Student: The target is tRNA (guanine-N(7)-)-methyltransferase from Phycisphaerae.

Target sequence: MSFGLGHGRDLDPGEWGMDQKDLPPFDQGKWDPRRWFAHPERRFELEIGSGKGTFLLQQSPLEPTTNFLGMEWTNEFYRYAADRLRRHQTANARIMRANAVEFIRHWCPVGICSVIHLYFSDPWPKTRHHKRRVVQDQSLADMHAALTPGGELRIVTDHVELWAWYEEHAARHAHLFDRSVFDRPTSAGSGEVVGTNFERKFRREGRPFHAMTLRRREPAESVAHEASRITSPAASQVPPTRAM

Starting binder: MSDEEFEKLYKIFSSEDLFAREFVDEYPLNDDNDNGELEIYGLVRFYSDELTSEQDKKLYKAADKLLEEVEKRRKK

Tutor: All structures and binding outcomes here are predictions from computed complexes, not measurements.

Student: What do the binder mutations E5Y, Y27L, E37Y and S48P do in the first trial?

Tutor: The variant is predicted to bind far more weakly, and has no reliable placement. E37Y removes the charge that pairs with target R132, and S48P puts a possible helix breaker where serine hydrogen-bonds to target K201. Either could contribute.

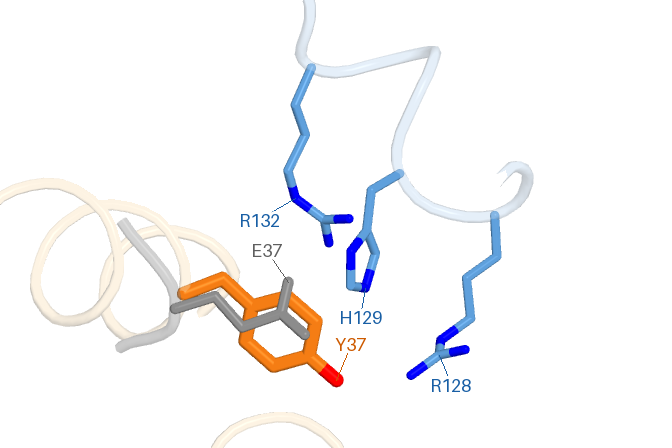
E37Y near target R128, H129 and R132, with the old side chain gray, the new one orange and target residues blue. Here and below, any dashes link polar atoms that lie close in one sampled model; the text follows the consensus of the predictions, so the two can differ.

Student: What about E26D, Y27R, E37I and D64P?

Tutor: Predicted binding is much weaker, and the binder's position is uncertain. Its E37 and D64 form salt bridges with target R132 and K126, which neither replacement can make, but no mutation is tested alone.

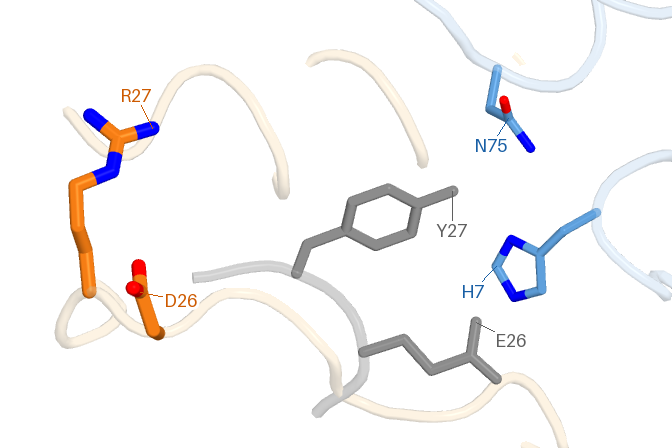
Y27R and E26D near target H7 and N75, with the variant overlaid on the parent's pose.

Student: And F23L, D34G and L38M?

Tutor: This is predicted to bind about as tightly, so the parent sequence stays. Methionine, like leucine, lies against target W73 and W124. Glycine gives up a loop salt bridge to target R132, perhaps offset by new hydrogen bonds elsewhere to target R97 and E102.

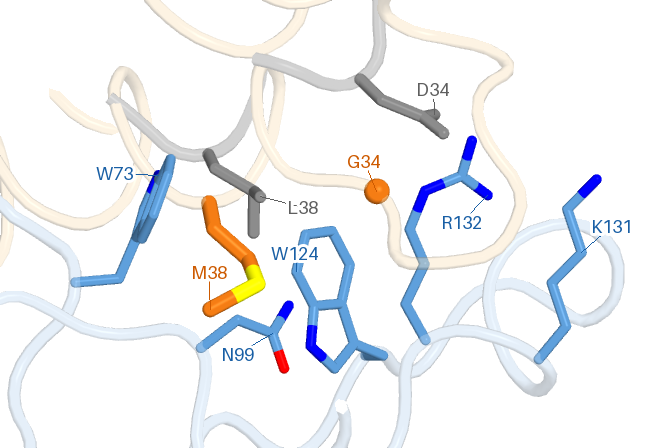
L38M and D34G beside target W73, W124 and R132.

Student: Suppose F23L and L38M come with E22K and N35Y.

Tutor: That combination is predicted to bind more tightly and becomes the parent sequence. In helix 3, Y35 keeps asparagine's contact with target W73 and adds a hydrogen bond to target E102, plausibly through its longer reach. In helix 2, K22 now rests against target F3. Either gain may help.

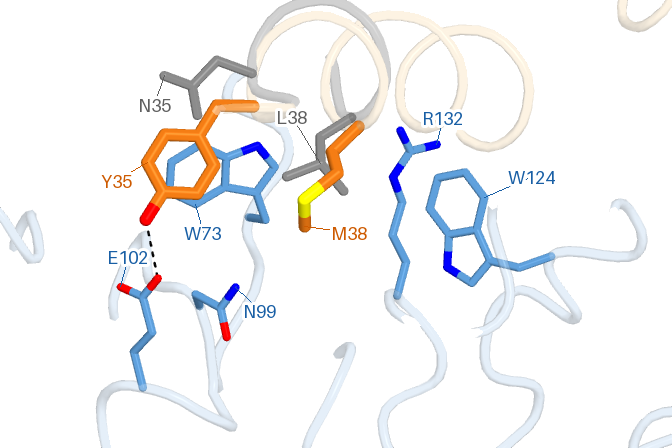
L38M and N35Y with target W73, E102 and W124.

Student: How does that parent respond to E5K, G36A and D64P?

Tutor: It is predicted to bind far more tightly, and all three carry forward. The mutated residues make little contact, and P64 even loses the bridge to target K126. Elsewhere, binder K8 and L9 settle against target L5, and binder E26 pairs with target R97. Alanine may steady helix 3 better than glycine, but the cause is unresolved.

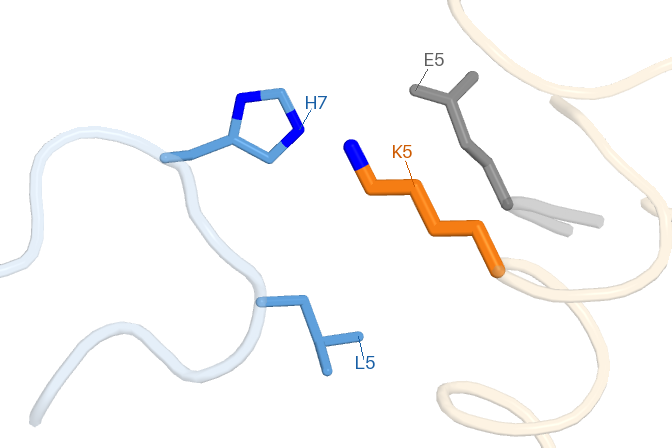
E5K near target L5 and H7.

Student: What comes of S15N, L18E and D56N?

Tutor: Predicted binding is essentially unchanged, and the parent sequence stays. Binder positions 15 and 18 have no lasting target contact before or after, and D56 only grazes target K201, so there seems little to lose.

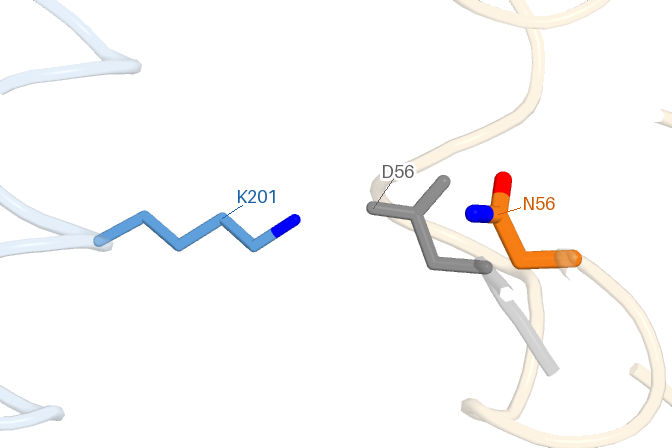
D56N beside target K201.

Student: How about Y35W, E37S and E50N?

Tutor: This variant is expected to bind much more weakly. Tryptophan still meets target W73 but loses Y35's hydrogen bonds. Serine hydrogen-bonds to target R132 in place of salt bridges to R128 and R132, and N50 loses the bridge to target K52. Removing two acids that face basic residues probably hurts.

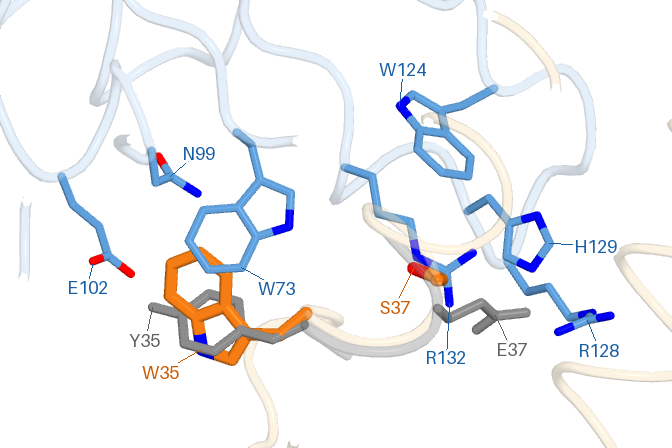
Y35W and E37S among target W73, E102, R128, H129 and R132.

Student: What happens with D34F, F46Y and Y47E?

Tutor: Binding is predicted to be far weaker, with no dependable pose. In the parent, F46 nestles among target K52, E76, F77 and Y80, where an added hydroxyl might not fit. Y47E puts a charge where tyrosine meets the target's nonpolar L5, and D34F removes an acid that pairs with target K131 and R132.

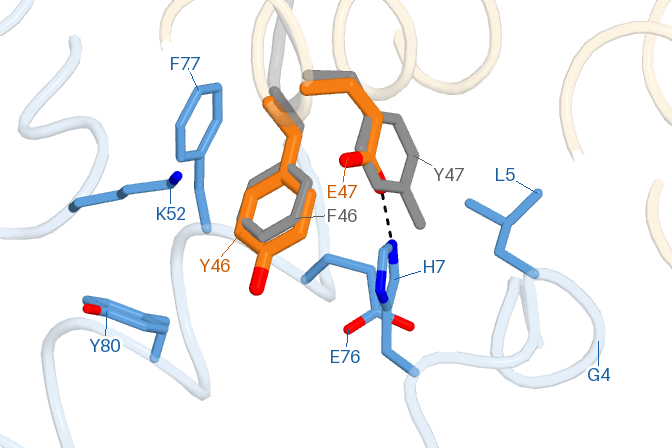
F46Y and Y47E with target L5, K52, E76, F77 and Y80.

Student: And Y35D, M38I and R45L?

Tutor: Again the binder is predicted to bind much more weakly and cannot be placed reliably. The parent's R45 lies against target F77, D122 and F198 and hydrogen-bonds to the F120 backbone, a bond leucine's side chain cannot make. The other two mutations may disturb packing around target W73.

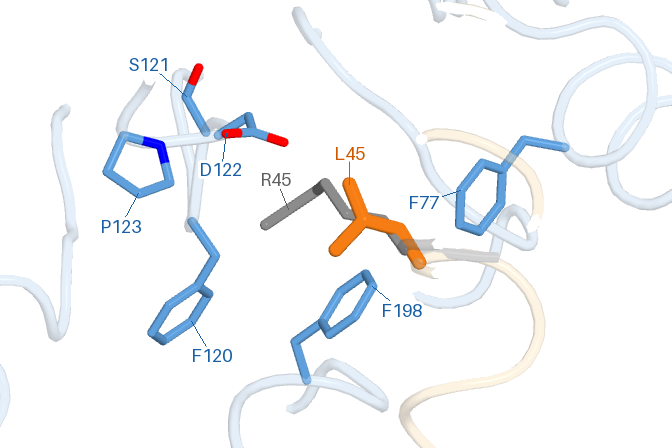
R45L near target F77, F120, D122 and F198.

Student: What if Y35D comes with D34G, M38K and R45N?

Tutor: The prediction is far weaker binding. Of arginine's target partners, the shorter N45 keeps only F77. D35 loses target E102, a fellow acid, and K38 brings a charge against target W73 and W124. Several losses probably add up.

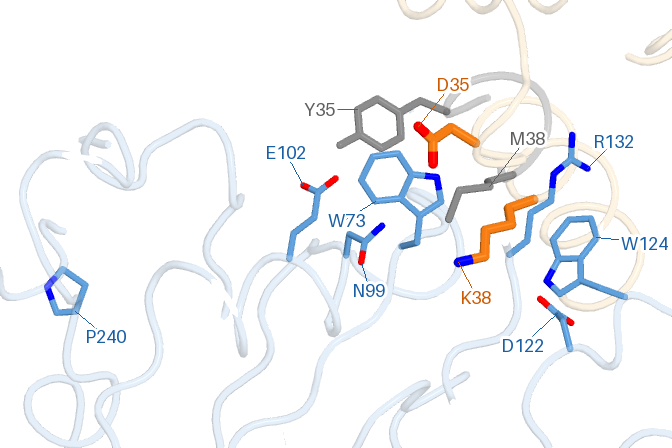
M38K and Y35D beside target W73, E102 and W124.

Student: How do K22E, D34G and D56N fare?

Tutor: This one is predicted to bind more weakly. G34 loses salt bridges to target K131 and R132, and binder E37 loses its bridge to target R128. Yet E22 packs against target M1 and F3, where lysine only skims the chain's start, so the contacts identify no single cause.

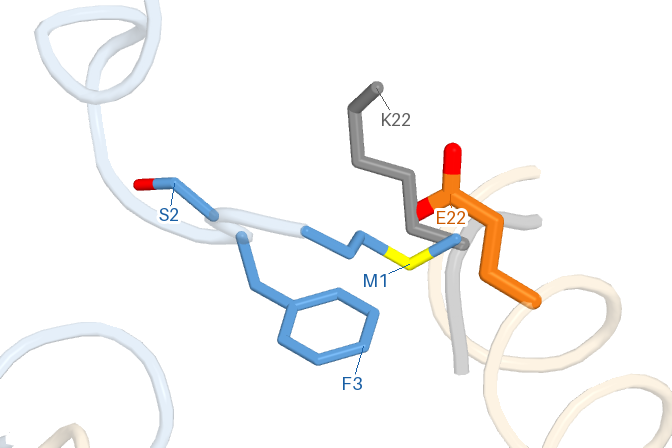
K22E near target M1, S2 and F3.

Student: What about E26R, L43A and E50K?

Tutor: Modelled binding is much weaker. The charge reversals break salt bridges to target R97 and K52. R26 finds target D19 but also sits near the positive R97, and the small A43 largely loses leucine's contact with target E76. Mismatched charge probably contributes.

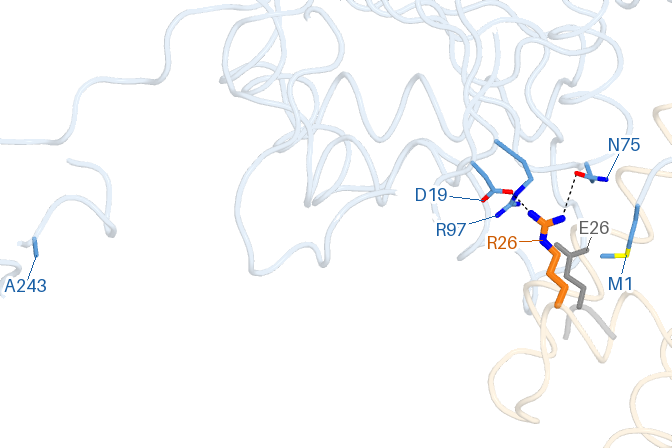
E26R with target M1, D19, N75 and R97.

Student: And the trial with L9F, E26K, Y35D and E50D?

Tutor: It is predicted to bind far more weakly, and the binder shifts. F9 still meets target L5, but K26 loses target R97 and D35 loses target E102. Even D50, still acidic, loses the bridge to target K52, suggesting that reach matters as well as charge.

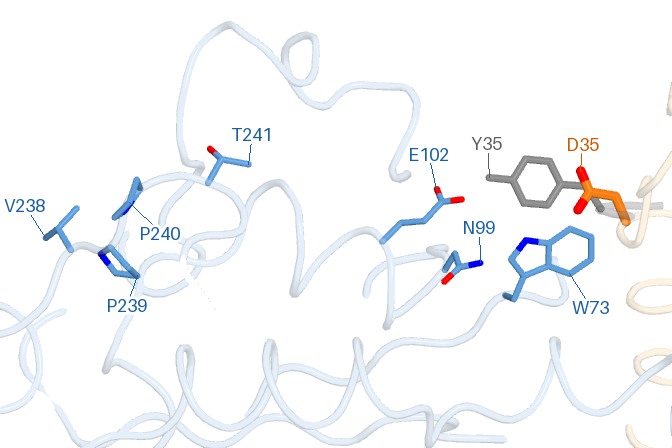
Y35D beside target W73, N99 and E102.

Student: What follows from Y10L, D34G and R73L?

Tutor: The variant is predicted to bind more tightly and becomes the parent sequence. Binder positions 10 and 73 have no lasting target contact either way, and G34 gives up its salt bridges. Meanwhile, binder E37 gains target W124, and binder Y47 gains target G4 and a hydrogen bond to the L5 backbone. Similar gains appear in D34G variants predicted to bind more weakly, so contacts alone do not explain this.

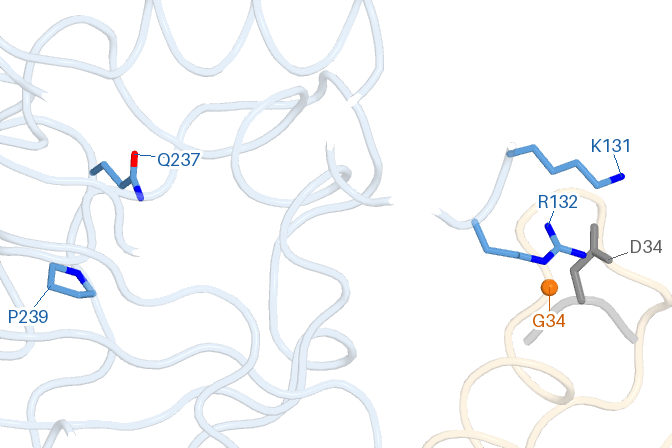
D34G near target K131 and R132.

Student: How do L9R, F19T and Y41W affect that parent?

Tutor: It is expected to bind much more weakly. R9 and T19 give up nonpolar packing against target L5 and F3. The bulkier W41 keeps target W124 but loses H129, as does binder E37's hydrogen bond. Either patch could account for the drop.

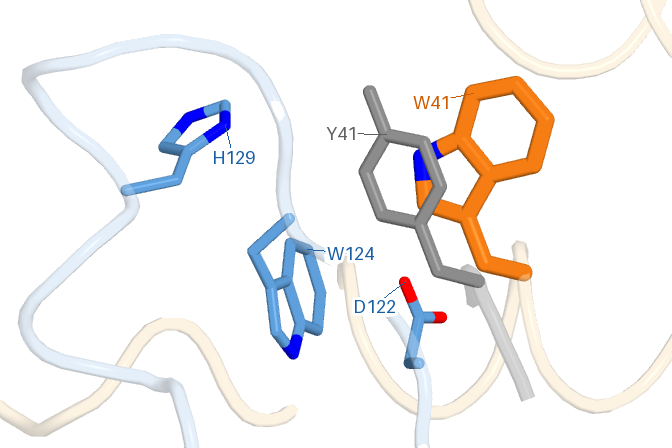
Y41W with target D122, W124 and H129.

Student: And L18E, I40V and L51M?

Tutor: Predicted binding is far weaker. None of these positions holds a target contact before or after, and binder Y47 losing target G4 hardly explains so much. The binder's own packing may suffer.

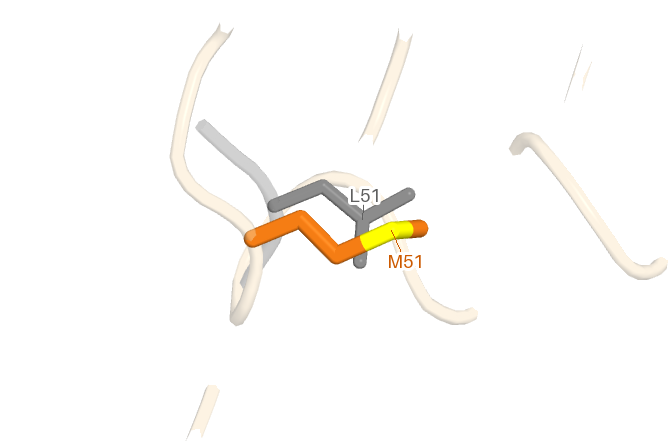
L51M, with no target residue close enough to be drawn.

Student: Which design is best overall?

Tutor: The one carrying E5K, Y10L, E22K, F23L, D34G, N35Y, G36A, L38M, D64P and R73L. It is predicted to bind far more tightly than the start, with a confidently modelled interface.

Final binder: MSDEKFEKLLKIFSSEDLFARKLVDEYPLNDDNGYAEMEIYGLVRFYSDELTSEQDKKLYKAAPKLLEEVEKLRKK

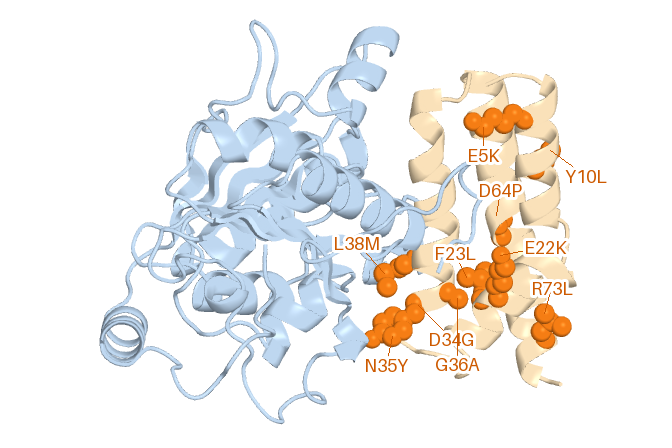
The final complex, with the target pale blue, the binder pale orange and side chains that differ from the start as orange spheres.

Student: So what does this target want from a binder?

Tutor: The predictions favor an interface carried by helix 3, though grouped mutations make each preference an inference. At one end, the binder's aromatic Y35 and Y41 and nonpolar M38 cover target W73 and W124. Y35 also hydrogen-bonds to target E102, and acidic E37 engages target H129 and R132. Further along, the binder's long R45 reaches the target's F120 backbone, F46 fits beside target F77 and Y80, and acidic D49 and E50 pair with target K52.

Around that core, the predictions favor hydrophobic binder residues at 9, 12, 19, 23, 43 and 47 against the target's F3 to L5 stretch, and glutamate at 26 facing target R97. They disfavor combinations that remove or reverse the charge at binder positions 26, 37 or 50, shorten Y35 or R45, or put charges against target L5. Even conservative mutations away from the interface call for caution.